# Changing a nanobody against a Desulfococcus sulfur relay protein

The target was a sulfur relay protein of the TusE/DsrC/DsvC family, from Desulfococcus.

Target sequence: MATIEFKGKEFDVDEDGFITDYKQWNQEWVEYVKEQEGIDELTDEHHLVVKVLQEYYEKNGIAPMVRVLSKLTKMKLKHIYELFPSGPGKGACKMAGLPKPTGCV

Starting nanobody, numbered sequentially along the chain: QVQLQESGGGLVQPGGSLRLSCAASGTDLSTFISGWYRQAPGKERELVASIFSSGRTEYAESVEGRFTISRDNVKNTLYLQMNSLKPEDTAMYYCRDYLSRSWGQGTQVTVSS

Backbone model:
Amino acid sequence: MATIEFKGKEFDVDEDGFITDYKQWNQEWVEYVKEQEGIDELTDEHHLVVKVLQEYYEKNGIAPMVRVLSKLTKMKLKHIYELFPSGPGKGACKMAGLPKPTGCV
Amino acid sequence: QVQLQESGGGLVQPGGSLRLSCAASGTDLSTFISGWYRQAPGKERELVASIFSSGRTEYAESVEGRFTISRDNVKNTLYLQMNSLKPEDTAMYYCRDYLSRSWGQGTQVTVSS
Repeated sequence: MATIEFKGKEFDVDEDGFITDYKQWNQEWVEYVKEQEGIDELTDEHHLVVKVLQEYYEKNGIAPMVRVLSKLTKMKLKHIYELFPSGPGKGACKMAGLPKPTGCV
Repeated sequence: QVQLQESGGGLVQPGGSLRLSCAASGTDLSTFISGWYRQAPGKERELVASIFSSGRTEYAESVEGRFTISRDNVKNTLYLQMNSLKPEDTAMYYCRDYLSRSWGQGTQVTVSS
């Protein structure tokens, strides 16, 4: 386990860089992952994906499968990869502060 | 400390209007997504309207055209203008700040003749 510091905030992460305490999620974490993904600007679509992932996780205790995420956001998988270069798991779920997913690709 | 304080609920006749307010402190409503939810007795809490950091808005199908969400970034306050109210809009209305994952205490809206 490691600690990441970004803009004066600290985050505990696992070996793959996922936040280990969902309560630590904040604006700085979003900005940190944005930079790691090489995203120039976060758009409403990025925010929508993050919101949908968080709502699903809070309700169900796990990340949604990609097919479910695609349906809930009304976005094709290809478009989610355009938004998050590392994909729905290593990109979007990480930005949303979810633990390392086993079901989300 | 994040605090969300809703106000503006009340009793109103069908066809009437109300404006709900949600004053926020300890969080900045403009940096992510915020919204209004409602919960009628015996039902699950449902999303009514969302507003994004850009100012883009989204609405539940049941309220589209009648309700308007807005945000005052200077006052850090979220609003819900509710027009053409119907008895089925009767519910406890809650403000949500997605960045802090916080809820307000709720304000009751009752629409009855």

All structures and effects on binding described here came from computational prediction, and none was measured in a laboratory.

## Trial 1: F52L+R56K

In the binder's CDR2, Phe52 rested against target Asp44 and Leu48, while Arg56 only grazed Asp44. Following F52L+R56K, the binder was predicted to bind far more weakly than the parent sequence, here the starting design. No reliable pose emerged. Lysine kept the charge of a marginal residue, so the lost phenyl ring was the likelier cause, though neither change was tested alone.

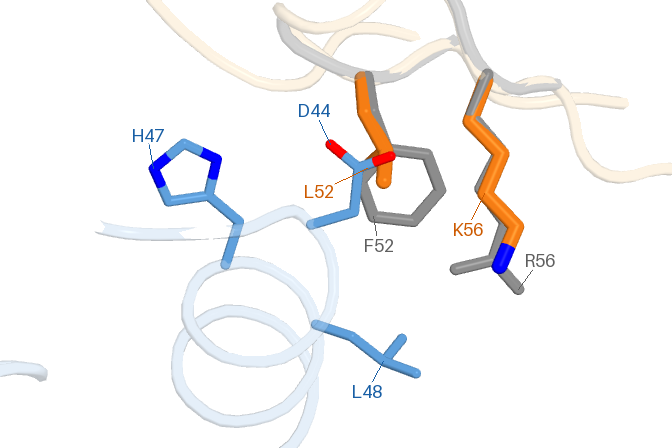
F52L+R56K laid onto the parent's pose near target Asp44, His47 and Leu48, with old side chains gray, new ones orange and target residues blue. Throughout, dashed lines are the polar contacts of just the one model drawn; the description keeps to bonds found in a majority of the models.

## Trial 2: R101I

Binder Arg101, in CDR3, lay against target Tyr22 and hydrogen-bonded to its backbone. Where R101I was made, predicted affinity slipped. Ile101 packed against Tyr22 and Trp25 of the target, and binder Phe52 picked up target His47, but the hydrogen bond was gone. The extra packing apparently could not replace a polar anchor.

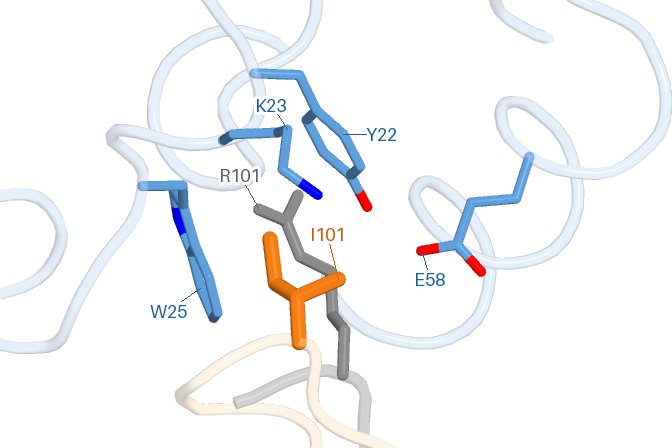
R101I with target Tyr22, Lys23, Trp25 and Glu58.

## Trial 3: F32W+L99S

The binder's Phe32, in CDR1, sat against target Trp25, His47 and Val50, and its Leu99, in CDR3, touched Trp25 and Gln27. With F32W+L99S, predicted binding came out stronger than for the parent sequence, and both changes were carried forward.

Trp32 kept the old contacts and extended to target Gln27 and Val30. Ser99 gave up Trp25 but stayed against Gln27, now with a backbone hydrogen bond. The larger indole may have filled this patch better while the small serine left it room, but their contributions could not be separated.

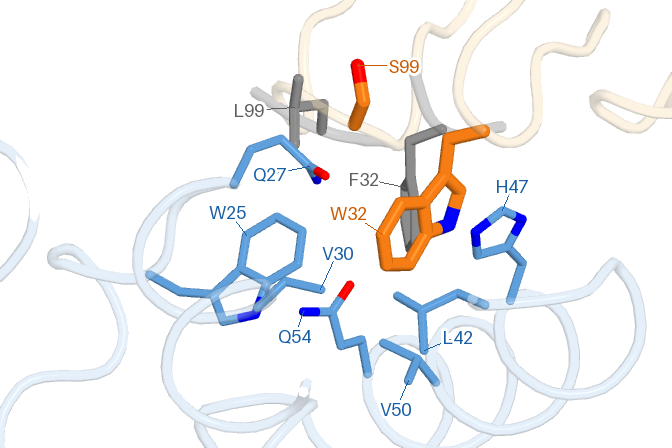
F32W+L99S with target Trp25, Gln27, Val30, His47 and Val50.

## Trial 4: T31I+S53N

Binder Thr31, in CDR1, brushed target His47, and Ser53, in CDR2, hydrogen-bonded to target Asp44. The modelled complex of the T31I+S53N variant held less tightly than that of the parent sequence. Ile31 found target Gln27, but Asn53 only skimmed Asp44 and His47. Losing the hydrogen bond to Asp44 plausibly cost more than the new packing returned.

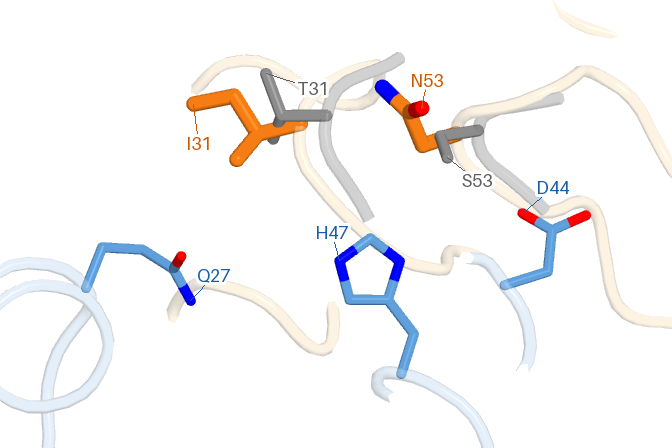
T31I+S53N with target Gln27, Asp44 and His47.

## Trial 5: W32Q+R101V

Binder Trp32 covered the target patch around Trp25, His47 and Val50, while Arg101 hydrogen-bonded to target Tyr22 and leaned on it and Trp25. Following W32Q+R101V, the binder was expected to bind far more weakly, and it could not be placed with confidence. Glutamine lacks the indole's broad nonpolar face and valine has no side-chain hydrogen-bond donor, so either change could have been responsible.

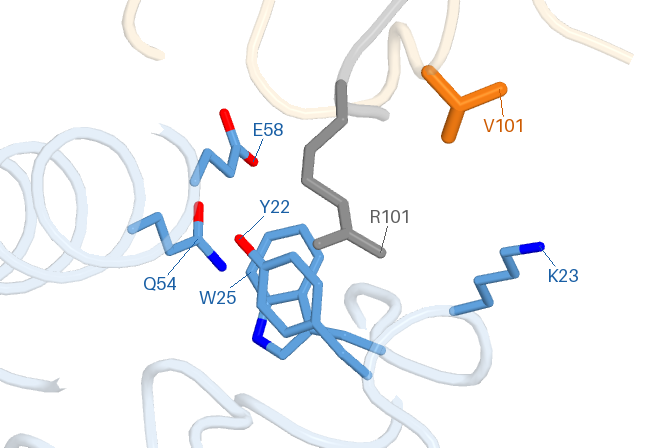
W32Q+R101V laid onto the parent's pose, showing position 101 near target Tyr22, Trp25 and Gln54.

## Trial 6: W32F+F52Y

The binder's Trp32 touched target Trp25, Gln27, Val30, His47 and Val50, and its Phe52 lay on Asp44 and Leu48. Where W32F+F52Y was made, computed affinity was roughly preserved, and the parent sequence was retained.

Phe32 kept everything except Val30, Tyr52 packed as phenylalanine had, and binder Ser99 lost its backbone hydrogen bond to target Gln27. Both positions seemed to tolerate another large aromatic ring, although a gain at one could have masked a loss at the other.

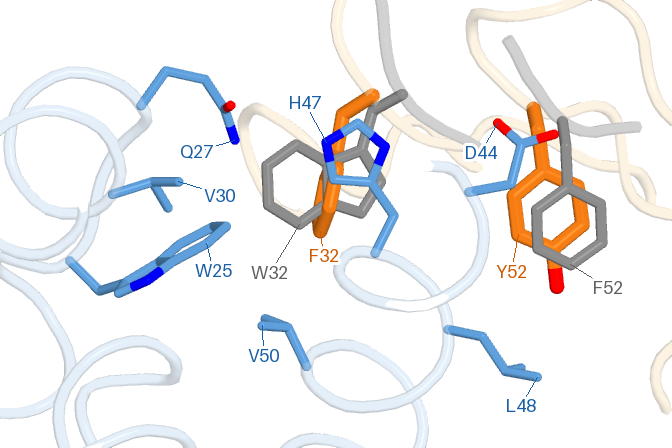
W32F+F52Y with target Trp25, Gln27, Asp44, His47, Leu48 and Val50.

## Trial 7: W32H+S99H

Binder Trp32 and Ser99 both touched target Gln27, the serine adding a backbone hydrogen bond and the tryptophan spreading over the neighbouring nonpolar patch. With W32H+S99H, predicted binding came out far weaker than for the parent sequence, with no dependable pose. Histidine, though aromatic, may have been too small and polar at 32, or awkward beside Gln27 at 99.

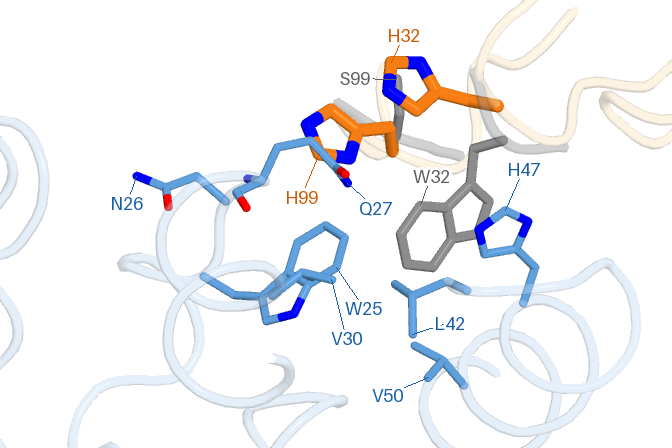
W32H+S99H laid onto the parent's pose near target Trp25, Gln27, Val30 and His47.

## Trial 8: T31S+S53R

Binder Thr31 made only glancing contact with target His47, and Ser53 hydrogen-bonded to target Asp44. The complex with the T31S+S53R variant was predicted to be tighter than the parent's, and this variant became the parent sequence.

Ser31 remained peripheral. Arg53 made a backbone hydrogen bond with Asp44 and packed against His47, while binder Trp32 gained hydrogen bonds to target Gln27 and His47. The contacts pointed to arginine's long side chain, with no salt bridge involved, but neither change was isolated.

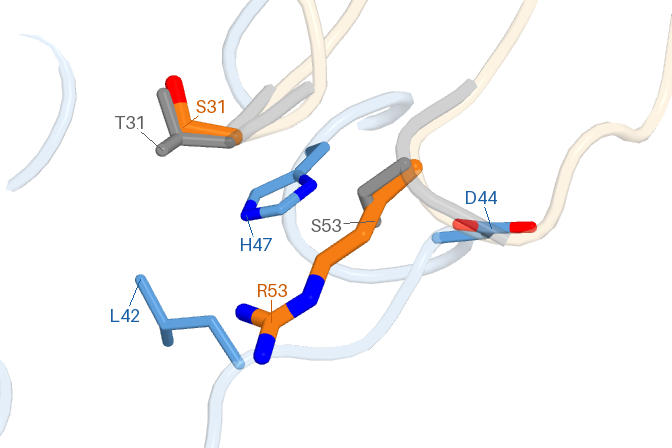
T31S+S53R with target Leu42, Asp44 and His47.

## Trial 9: R56N+S99N

Binder Arg56 sat at the fringe of target Asp44, and Ser99 held target Gln27 through a backbone hydrogen bond. Following R56N+S99N, the binder was predicted to bind far more weakly.

Asn56 hydrogen-bonded to Asp44, and Asn99 both hydrogen-bonded to and packed against Gln27. However, the pose shifted, binder Trp32 lost its hydrogen bonds, and Arg53 lost its bond with Asp44. The new bonds seemed to come at the expense of a better overall fit.

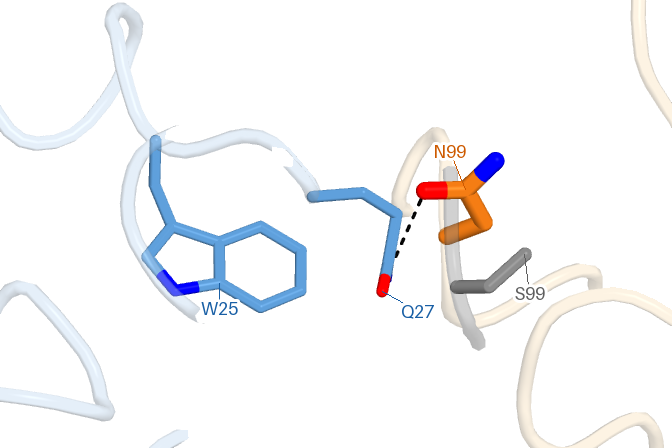
R56N+S99N, showing position 99 with target Trp25 and Gln27.

## Trial 10: F52H+R101S

The binder's Phe52 packed against target Asp44 and Leu48, and its Arg101 hydrogen-bonded to Tyr22 while touching Trp25. Where F52H+R101S was made, predicted affinity fell sharply, and no convincing pose was found. Histidine would offer Leu48 a more polar partner, and serine has little of arginine's reach, so both sites may have suffered.

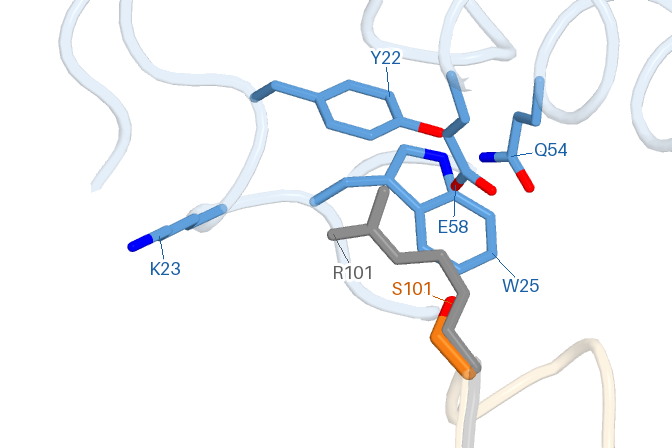
F52H+R101S laid onto the parent's pose, showing position 101 near target Tyr22, Trp25 and Gln54.

## Trial 11: W32N+I33Y

In CDR1, binder Trp32 filled its patch and hydrogen-bonded to target Gln27 and His47, while Ile33 rested on His47 and Lys51. With W32N+I33Y, modelled binding came out far weaker than for the parent sequence.

The binder adopted a different pose. Asn32 scarcely reached target Tyr32 and Gln36, and Tyr33 packed against target Phe6 and Lys7, hydrogen-bonding to the Lys7 backbone. These contacts probably reflected loss of the original fit more than a useful second site.

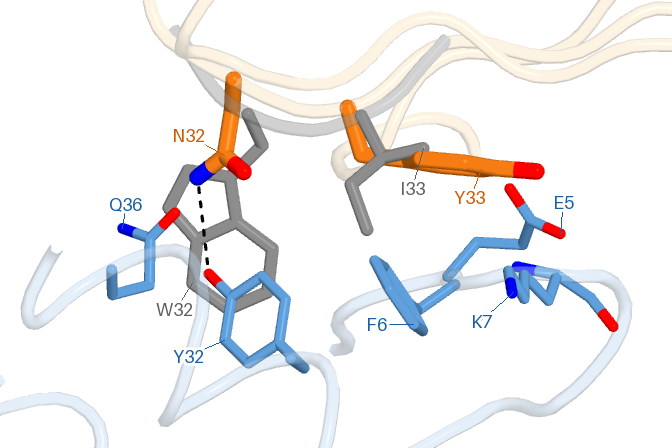
W32N+I33Y with target Phe6, Lys7, Tyr32 and Gln36, the parent binder laid onto the variant's pose.

## Trial 12: Y98M

Binder Tyr98, in CDR3, packed against target Lys51 and Glu55 and hydrogen-bonded to Glu55. The complex with the Y98M variant was predicted to be far tighter than the parent's, and the change was carried forward.

Met98 touched only Lys51, but other binder residues gained. Arg96 formed a salt bridge with target Glu55, framework Tyr37 packed against that glutamate, and Ile33 reached target Leu48. The slimmer, flexible methionine probably suited the aliphatic stem of Lys51 while freeing Glu55 for a charged partner. Giving up a hydrogen bond thus appeared to let the neighbours fit better.

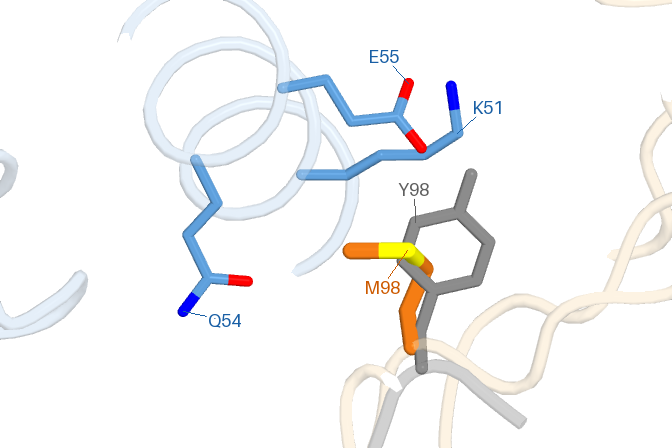
Y98M with target Lys51, Gln54 and Glu55.

## Trial 13: W32H+F52K

Binder Trp32 packed and hydrogen-bonded between target Gln27 and His47, and Phe52 covered Asp44 and Leu48. Following W32H+F52K, the binder was expected to bind far more weakly, and its placement was uncertain. Lysine might in principle have paired with Asp44, but the variant gave up both large rings, and that nonpolar surface probably mattered more.

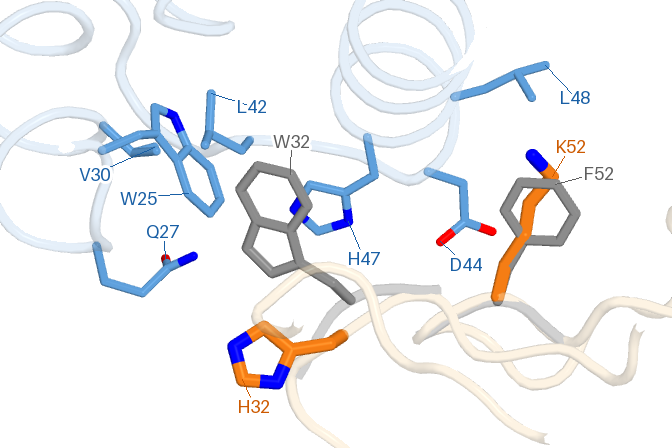
W32H+F52K laid onto the parent's pose near target Trp25, Gln27, Asp44, His47 and Leu48.

## Trial 14: F52L+R56K

In the current parent sequence, binder Phe52 still lay on target Asp44 and Leu48, and Arg56 still only brushed Asp44. Where F52L+R56K was made, computed affinity dropped steeply, with no trustworthy pose, just as in trial 1. The gains elsewhere had not made this pair tolerable. Hydrophobicity alone may be insufficient at 52, although a role for Arg56 could not be excluded.

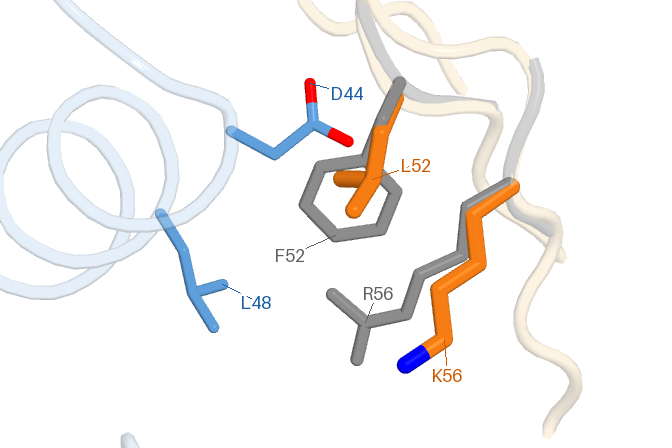
F52L+R56K laid onto the parent's pose near target Asp44 and Leu48.

## Trial 15: R53F+R101L

Binder Arg53 had a backbone hydrogen bond with target Asp44 and lay against His47. Arg101 hydrogen-bonded to target Tyr22 and packed against it, Trp25 and Gln54. With R53F+R101L, predicted binding came out far weaker than for the parent sequence, and no pose was well supported. Leucine could not supply the side-chain bonds to Tyr22, and removing two positive charges may also have hurt on this rather acidic surface.

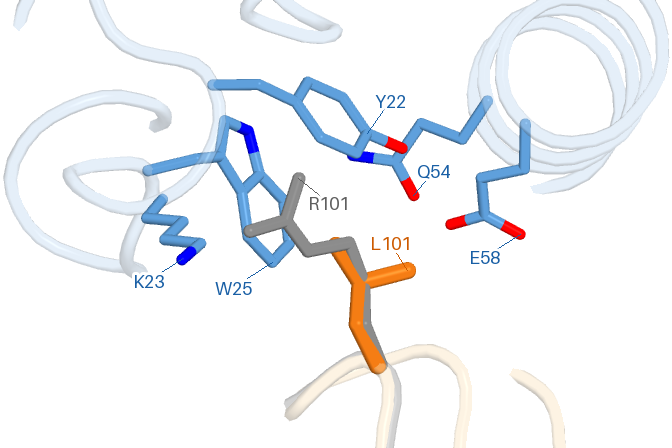
R53F+R101L laid onto the parent's pose, showing position 101 near target Tyr22, Trp25 and Gln54.

## Trial 16: R56S+R96L

The binder's Arg56 was marginal beside target Asp44, and its Arg96, in CDR3, formed salt bridges with Glu55 and Glu58. The complex with the R56S+R96L variant was modelled as far looser than the parent's, without a settled pose. Leaving those glutamates without their positive partner was the most natural explanation, though every variant altering Arg56 had also fared badly.

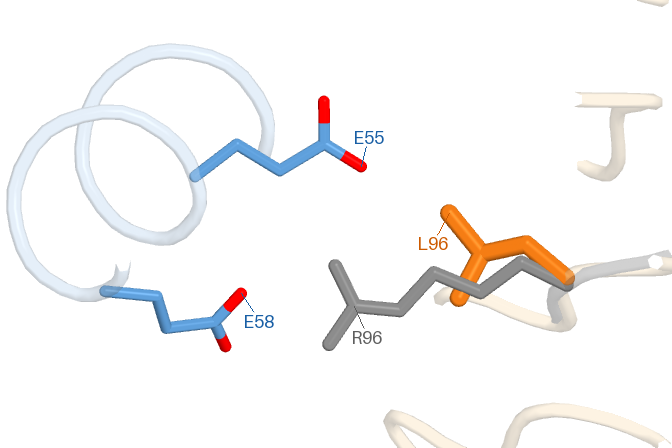
R56S+R96L laid onto the parent's pose, showing position 96 near target Glu55 and Glu58.

## Trial 17: R101F

Binder Arg101 lay against target Tyr22, Trp25 and Gln54, hydrogen-bonding to both the backbone and side chain of Tyr22. Following R101F, the binder was predicted to bind far more weakly, and no credible pose remained. Made alone, this change showed that an aromatic ring was no substitute here, despite the aromatic neighbours. As with R101I, the site seemed to need arginine's combination of reach, charge and hydrogen-bond donors.

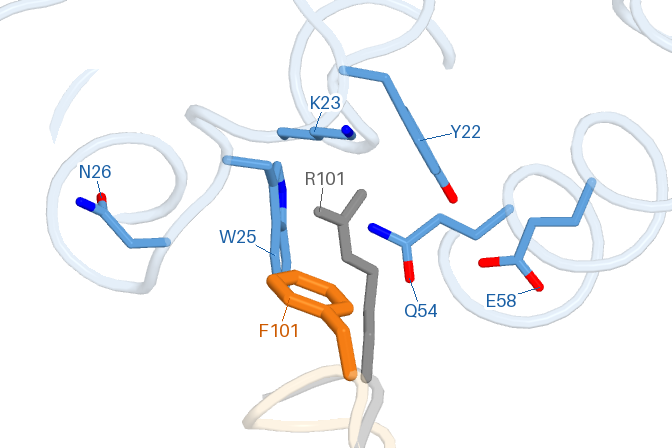
R101F laid onto the parent's pose near target Tyr22, Trp25, Gln54 and Glu58.

## What the target wants from a binder

The best design came from trial 12. It carried T31S+F32W+S53R+Y98M+L99S, had a confidently modelled interface, and was predicted to bind far more strongly than the starting nanobody.

Final sequence: QVQLQESGGGLVQPGGSLRLSCAASGTDLSSWISGWYRQAPGKERELVASIFRSGRTEYAESVEGRFTISRDNVKNTLYLQMNSLKPEDTAMYYCRDMSSRSWGQGTQVTVSS

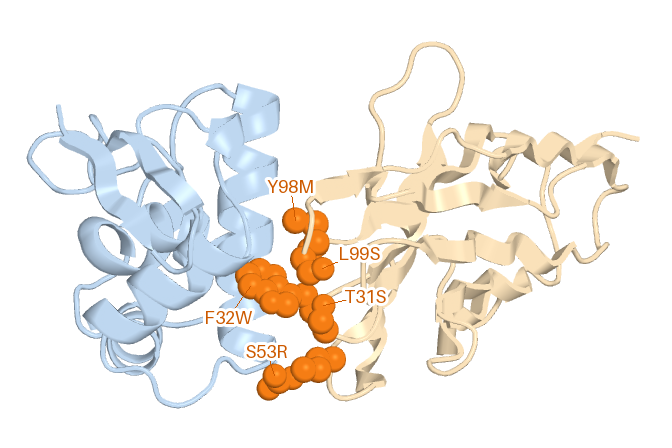
The final complex, with the target pale blue, the binder pale orange and side chains that differ from the start as orange spheres.

The predictions favored large aromatic rings at two binder positions: tryptophan, or perhaps phenylalanine, at 32 against target Trp25, His47 and Val50, and phenylalanine or tyrosine at 52 against Asp44 and Leu48. Between these patches, binder Ile33 packed along the target helix bearing His47, Leu48 and Lys51. The clearest single gain was methionine at 98, which covered Lys51 and left Glu55 accessible.

Around this core, the favored design was polar. Binder Arg96 paired with target Glu55 and Glu58, Arg101 bonded to Tyr22, Arg53 and Ser54 held Asp44, and a small serine at 99 sat beside Gln27. From the framework, binder Tyr37 hydrogen-bonded to target Glu55, and binder Glu44 formed a salt bridge with target Lys59.

The predictions argued most directly against replacing Arg101 with a hydrophobic residue. On the evidence of paired changes only, they also disfavored smaller polar residues at 32, leucine, histidine or lysine at 52, and removing the charge at 96. New hydrogen bonds were no advantage when they came with a displaced pose.